The target is the uncharacterized protein YiiQ from Escherichia coli.

Target sequence: QTPDTATTAPYLLAGAPTFDLSISQFREDFNSQNPSLPLNEFRAIDSSPDKANLTRAASKINENLYASTALERGTLKIKSIQMTWLPIQGPEQKAAKAKAQEYMAAVIRTLTPLMTKTQSQKKLQSLLTAGKNKRYYTETEGALRYVVADNGEKGLTFAVEPIKLALSESLEGLNK

Starting minibinder sequence: MSREEIRRKFRELREEFLKKFLEIRKIIETHFPEGELVDMDIEVQPFFLKFFFADEPKLSDEQVARDVESLKEAIEKAQELKEKLEAAA

The two are predicted to dock like this:
Amino acid sequence: QTPDTATTAPYLLAGAPTFDLSISQFREDFNSQNPSLPLNEFRAIDSSPDKANLTRAASKINENLYASTALERGTLKIKSIQMTWLPIQGPEQKAAKAKAQEYMAAVIRTLTPLMTKTQSQKKLQSLLTAGKNKRYYTETEGALRYVVADNGEKGLTFAVEPIKLALSESLEGLNK
Amino acid sequence: MSREEIRRKFRELREEFLKKFLEIRKIIETHFPEGELVDMDIEVQPFFLKFFFADEPKLSDEQVARDVESLKEAIEKAQELKEKLEAAA
């Protein structure tokens, strides 16, 4: 169910859905489930004007990997959880890529707790393959939208975002 | 360029880039809430995150020199985007 407006990220739209999570709750869940993959506390990275629908916070994982979030203004509930990886050159590239993918898969299973480590890794590989060389690839499954934004040597962002289920939208339409 | 001179250049360019990035994001969120931000998130946010969190004293001289060149490119791209957005707003 990929939207045809590829230049617009859905979480930027007014009224975009949120996870029922703060960044502190997400970080606690992530670290509890993945003790070998710690996330540091998030820091605010911008201040949006009063009319903006969101604000942003980020956390450094290592020199080439960062977590970031887009948050609903007022509630600070999460609209998008993002992992951004900057590829490196040289002999450490393979290990750095593997670590980044461990973190990306861990985001998936933190938000889908019944999914095993192996299942989350397989899901991530499927998403990365489908999004390879695509500036903006999305895929929905259940109540989640997965995003792969592959800009080659300039970086790769993987995101997980909530969606409003189609049944809920249909019921709202019937109440017109 | 001496070690101190290039590190001063790094700090100056980093501050300039971070400020310009946030100015652009404010323009987008104020005037273009439904578009253009994808390019910021895809192409420019990775550099913003890298340099926002950079700990310059811990970087090698070689990494600082490479980052100075990357910052020059990022600033030029950001300035082009800013001018495009201002003309459209």
């Amino acid at each position: 169910q990929t939207p045809d407006t590829a230049t617009t990220a859905p979480y930027l739209l007014a009224g975009a859905p949120t996870f029922d999570l703060s960044i502190s709750q997400f970080r606690e869940d992530f670290n509890s489930q993945n003790p070998s993959l710690p996330l540091n506390e998030f820091r605010a990275i911008d201040s949006s004007p009063d009319k903006a629908n969101l604000t942003r916070a980020a956390s450094k994982i290592n020199e080439n990997l960062y977590a970031s979030t887009a948050l609903e203004r007022g509630t600070l509930k999460i609209k998008s959880i993002q992992m951004t990886w900057l590829p490196i050159q040289g002999p450490e590239q393979k290990a750095a890529k593997a670590k980044a993918q461990e973190y990306m898969a861990a985001v998936i299973r933190t938000l889908t707790p019944l999914m095993t480590k192996t299942q989350s890794q397989k899901k991530l590989q499927s998403l990365l393959t489908a999004g390879k060389n695509k500036r903006y690839y999305t895929e929905t499954e259940g109540a989640l939208r997965y995003v792969v934004a592959d800009n080659g040597e300039k970086g790769l962002t993987f995101a997980v975002e909530p969606i409003k289920l189609a049944l809920s939208e249909s019921l709202e339409g019937l109440n017109k | 360029m001496s070690r101190e001179e290039i590190r001063r250049k790094f700090r100056e360019l980093r501050e300039e880039f971070l400020k310009k990035f946030l100015e652009i994001r404010k323009i987008i969120e104020t005037h273009f809430p439904e578009g253009e931000l994808v390019d910021m998130d895809i192409e420019v946010q990775p550099f913003f995150l890298k340099f926002f969190f950079a700990d310059e004293p811990k970087l090698s001289d070689e990494q600082v020199a490479r980052d100075v060149e990357s910052l020059k490119e990022a600033i030029e791209k950001a300035q082009e985007l800013k001018e495009k957005l201002e003309a459209a707003a």

All structures and binding effects here are computational predictions, not experimental measurements.

## Round 1: E29D, L37G, F53L

May I ask whether the binder mutations E29D, L37G and F53L are bad news for binding?

Prediction: Yes, they are bad news, and the starting design remains the current lead.

In helix 1, E29 forms a salt bridge with target R56, whereas the shorter D29 turns to target K51 and S48. In helix 2, G37 gains a backbone hydrogen bond to target A6, while L53 keeps most of the phenylalanine's contacts but loses target R43. The binder also shifts on the target. The lost arginine contacts may matter, but no single mutation can be blamed.

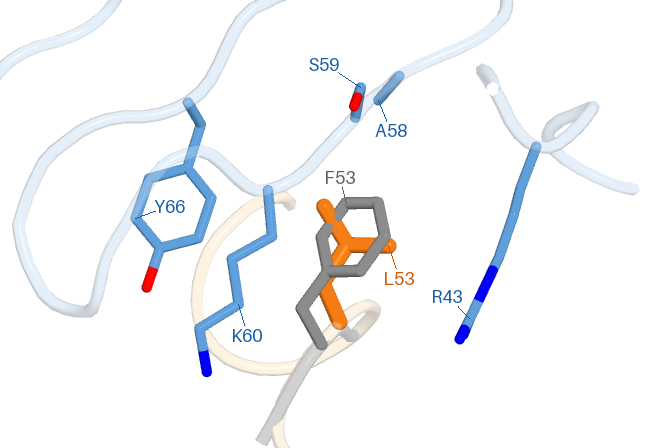
F53L beside target R43, A58, S59, K60 and Y66, with the old side chain gray, the new one orange and target residues blue. The close-ups each come from a single predicted structure, whose polar contacts are dashed; the description keeps to bonds found in a majority of the models.

## Round 2: L22Y, R25L, F32P

Is the variant with L22Y, R25L and F32P an improvement or a regression over the current lead?

Prediction: An improvement, and all three mutations carry forward.

In helix 1, L22 only grazes target I45 and D46; Y22 rests against both and hydrogen-bonds to the I45 backbone. L25 keeps the contact with target R56 without placing a positive charge beside it. In the loop, P32 meets target L13, where F32 has no lasting partner. Better packing and less repulsion plausibly help, though the pose shifts and the contributions cannot be separated.

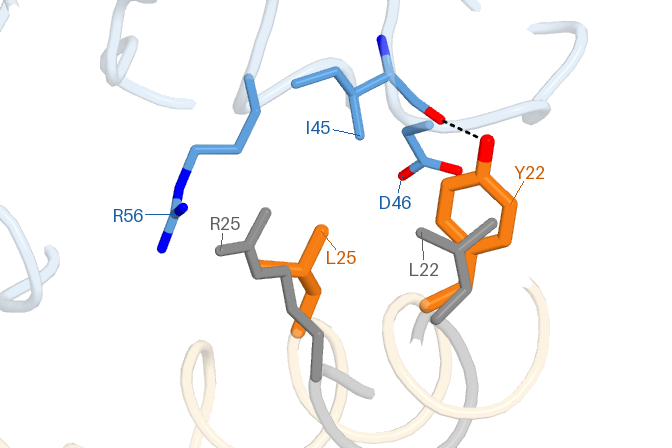
L22Y and R25L with target I45, D46 and R56.

## Round 3: D39P, I42Y

D39P and I42Y together would impair recognition of the target. True?

Prediction: Not true; recognition improves, and both join the current lead.

Both sit early in helix 2. P39 retains the aspartate's contact with target R135 and adds Y136. Where I42 touches only target Y136, Y42 spreads across target Y11 and a strand surface including Y136, V147, A149 and T157, and hydrogen-bonds to E161. That broader coverage is a possible source of the gain, although this pair alone cannot establish it.

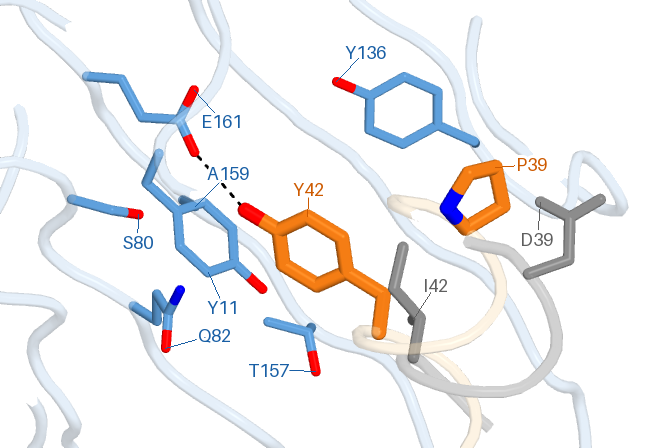
I42Y and D39P with target Y11, Q82, Y136, T157 and E161.

## Round 4: D41L

Compared with the current lead, does the D41L version bind better?

Prediction: Yes, binding improves, and D41L is kept.

In helix 2, D41 hydrogen-bonds to target Y11, touches L12 and forms a salt bridge with R56. Leucine merely brushes Y11 and L12, so its own contacts do not explain the gain. Perhaps the aspartate's bonds fail to repay the cost of stripping water from its charge. Nearby adjustments may also help, including a new backbone hydrogen bond between binder G35 and target T7.

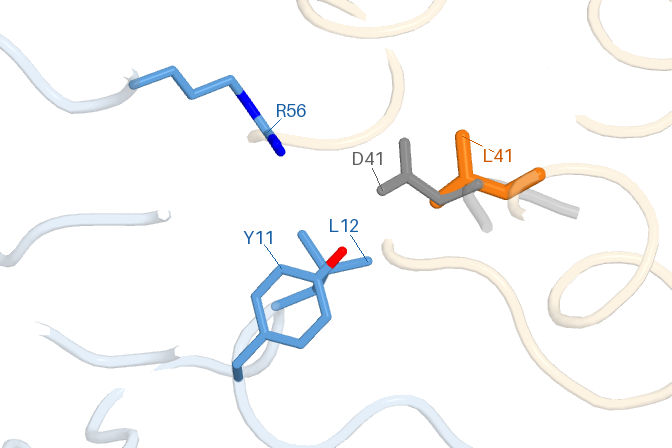
D41L with target Y11, L12 and R56.

## Round 5: P39W, F53V

Are P39W and F53V bad news for binding?

Prediction: No, neither good nor bad, so the current lead stays.

W39 keeps target R135 but trades Y136 for the target's N-terminal Q1, T2 and P3. The small V53 holds target K60 and Y66 while letting go of R43, A58 and S59. Either both mutations are tolerated, or a gain at one position offsets a loss at the other.

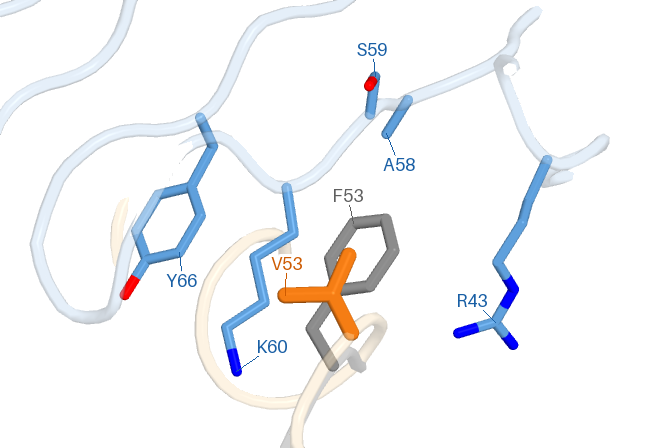
F53V with target R43, A58, S59, K60 and Y66.

## Round 6: L25A, Y42V

In terms of binding, do L25A and Y42V make an improvement or a regression?

Prediction: A regression, and neither is kept.

A25 loses the leucine's contact with target R56. V42 still touches target Y136 and A149 but no longer reaches V147 or T157. Both side chains shrink, so reduced packing is a reasonable suspect, but which site matters is unresolved.

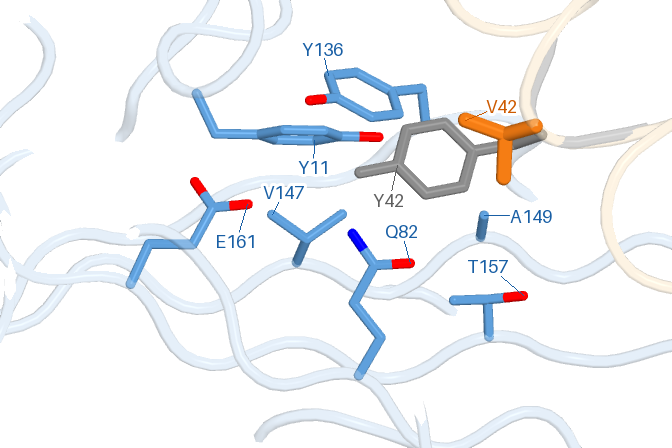
Y42V with target Y136, V147, A149 and T157.

## Round 7: Y42Q

Suppose we claim that Y42Q would impair recognition. Is that true?

Prediction: Not true; recognition stays steady, and the current lead retains Y42.

Like valine, glutamine keeps target Y136 and A149 and loses V147 and T157, so those losses alone seem insufficient to explain round 6. L25A may be responsible there. Alternatively, this helical position may disfavor beta-branched side chains, which would fit both valine and the original isoleucine. A new salt bridge from binder E29 to target R56 could also compensate here.

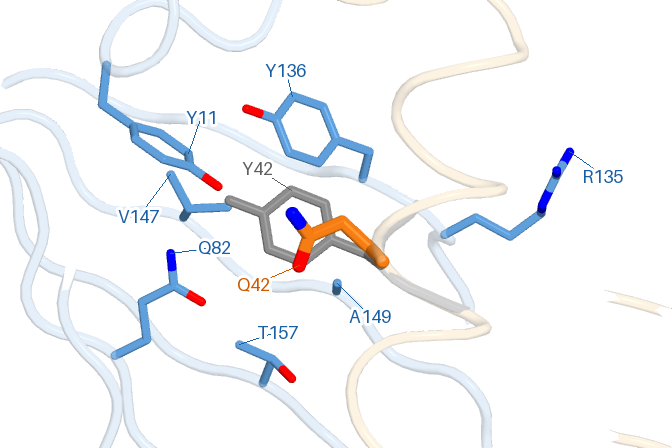
Y42Q with target Y136, V147, A149 and T157.

## Round 8: E43S, F52I

Can you tell whether E43S and F52I improve binding over the current lead?

Prediction: No, binding is on a par, and neither carries forward.

In helix 2, S43 gives up the salt bridge to target R135 and only skims N151. I52 stays against target I45 and replaces the ring's packing against R43 with a backbone hydrogen bond. Binder E36 now pairs with target R135, which may cover for the missing glutamate.

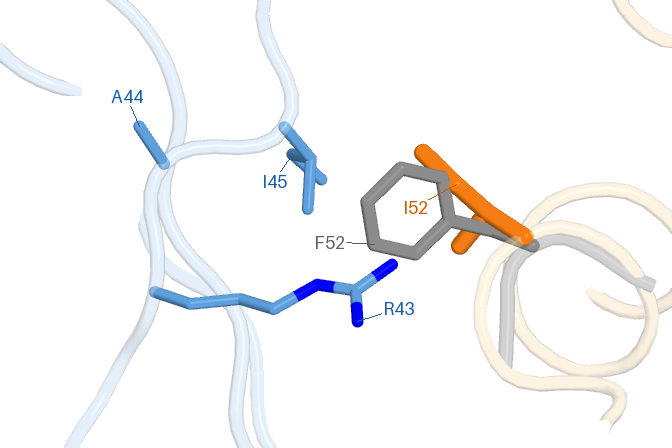
F52I with target R43, A44 and I45.

## Round 9: E43Y

Would E43Y be bad news for the binder?

Prediction: No, neither good nor bad; the current lead is unchanged.

Tyrosine loses the salt bridge to target R135, keeps N151 and adds contact with K154. Taken with the serine variant, this suggests that binder position 43 does not need a negative charge.

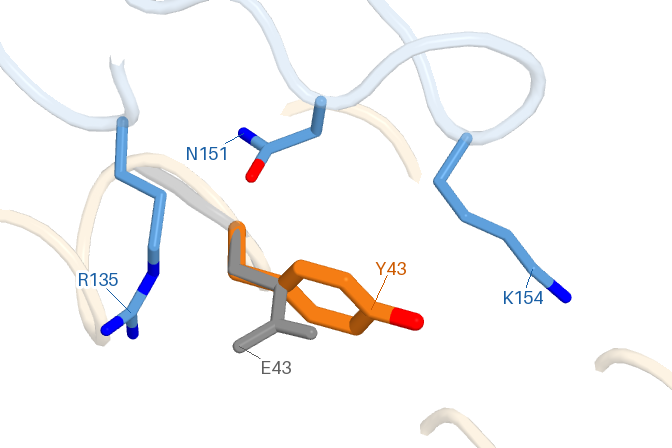
E43Y with target R135, N151 and K154.

## Round 10: P32W, F53Y

Is the P32W and F53Y variant a step forward or back in binding?

Prediction: Neither; it performs on par and is set aside.

W32 keeps the proline's contacts with target L12 and L13, adds A14 and hydrogen-bonds to the L12 backbone. Y53 hydrogen-bonds to the backbone of target A58 but loses R43 and S59. The new bonds bring no evident net benefit, perhaps because they only replace bonds to water.

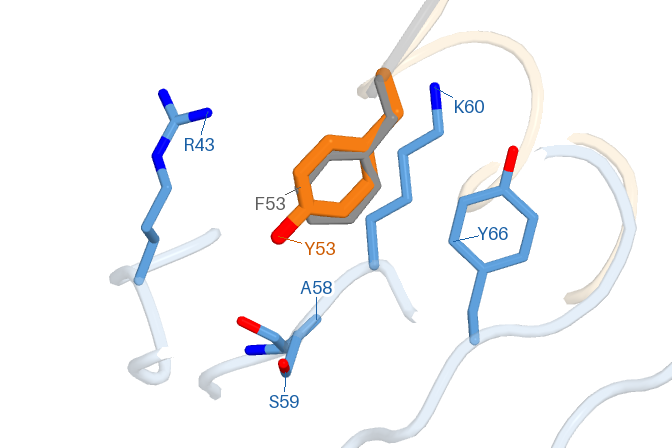
F53Y with target R43, A58, S59, K60 and Y66.

## Round 11: P39D

True or false: P39D would impair recognition of the target?

Prediction: False; recognition holds steady, and P39 stays in the current lead.

Restoring aspartate preserves contact with target R135 and drops Y136, while binder E43 gains a salt bridge to target K154. Since proline appears dispensable here, I42Y is the likelier source of the gain in round 3.

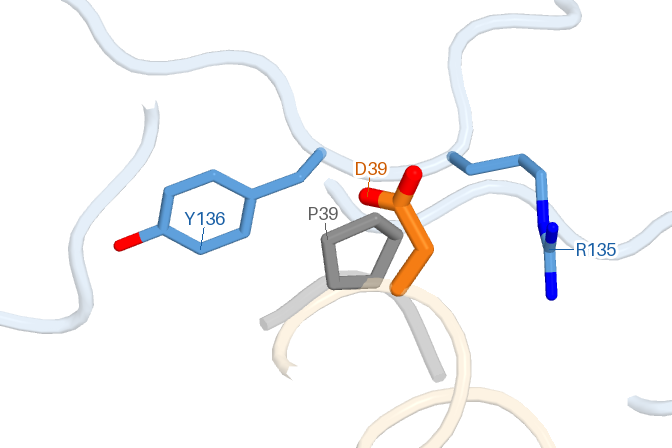
P39D with target R135 and Y136.

## Round 12: I6L, P46T, F52Y

Does the version with I6L, P46T and F52Y bind better than the current lead?

Prediction: No, binding is comparable, and none is adopted.

Position 6 in helix 1 has no stable target contact with either side chain. In helix 2, T46 keeps target T84 and adds L86. Y52 retains target R43 and I45 and hydrogen-bonds to the A44 backbone. Losses elsewhere, including binder Y22's packing against target I45, may balance these additions.

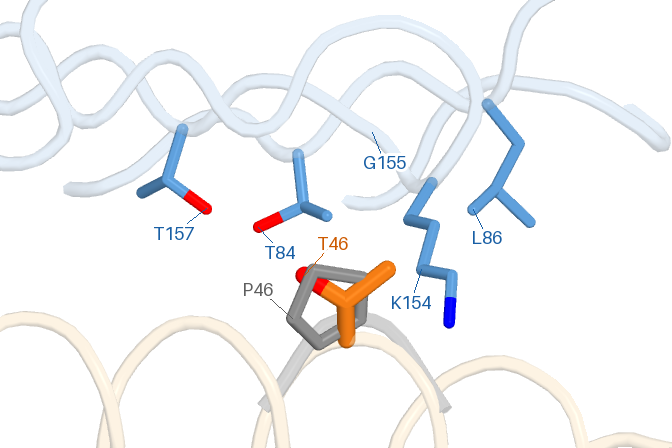
P46T with target T84, L86, K154, G155 and T157.

## Round 13: F52Y, F53H

Do F52Y and F53H spell bad news for binding?

Prediction: No, the news is neutral, and the current lead stands.

Y52 again bonds to the backbone of target A44 and touches I45, but loses R43. The smaller, more polar H53 retains only target K60 and Y66, as valine does. The full reach of binder F53 therefore seems unnecessary in these combinations.

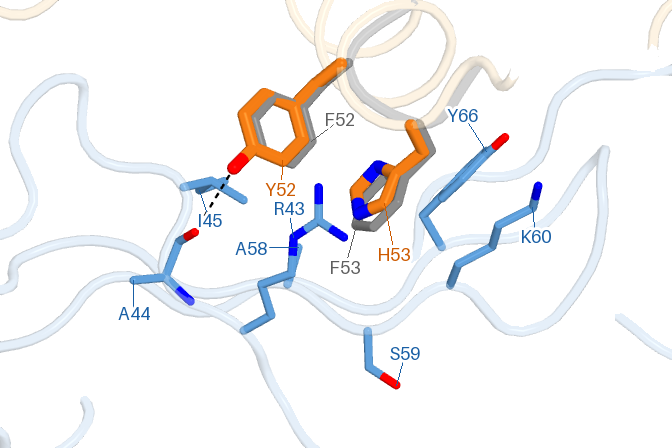
F53H and F52Y with target R43, A44, I45, K60 and Y66.

## Round 14: F52Y, F53Y

Is pairing F52Y with F53Y an improvement or a regression?

Prediction: Neither; it matches the current lead, which keeps both phenylalanines.

Y52 preserves its packing and hydrogen-bonds to target R43 and the A44 backbone. Y53 bonds to the backbone of target A58 and keeps K60 and Y66, but loses R43 and S59. This patch appears to accept hydroxyl groups without rewarding them.

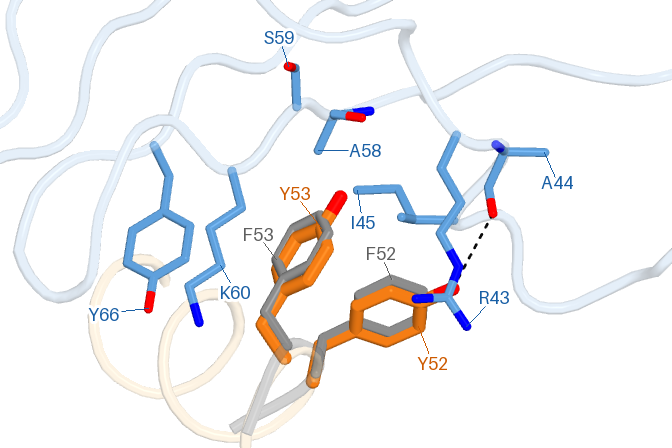
F53Y and F52Y with target R43, A44, I45, A58, K60 and Y66.

## What the target wants

The best design overall comes from round 4 and carries L22Y, R25L, F32P, D39P, D41L and I42Y. It is predicted to bind far better than the start, with a confidently modelled interface.

Final sequence: MSREEIRRKFRELREEFLKKFYEILKIIETHPPEGELVPMLYEVQPFFLKFFFADEPKLSDEQVARDVESLKEAIEKAQELKEKLEAAA

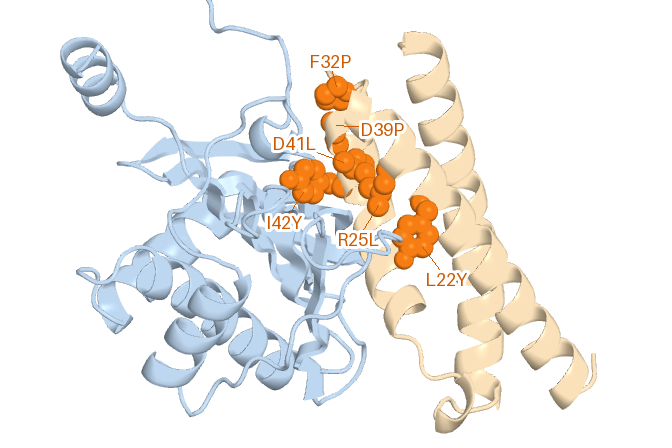
The final complex, with the target pale blue, the binder pale orange and side chains that differ from the start as orange spheres.

In helix 1 and the following loop, the predictions favor a trio tested together: tyrosine at 22 against target I45 and D46, uncharged leucine at 25 against target R56, and proline at 32 against target L12 and L13. In helix 2, they favor leucine over aspartate at 41, and tyrosine or glutamine at 42, facing target Y136 and A149.

Further along, binder F48, L49, F52 and F53 form a hydrophobic face over target R43, I45, K60 and Y66, although 48 and 49 are never varied. Positions 39 and 43 accept different chemistries, as do 32, 46, 52 and 53 in most combinations tried.

The predictions argue against shrinking 25 and 42 together, against combining E29D, L37G and F53L, and, more tentatively, against a positive charge beside target R56. They favor well-placed, mostly uncharged side chains, and give little reason to add hydrogen bonds or salt bridges for their own sake.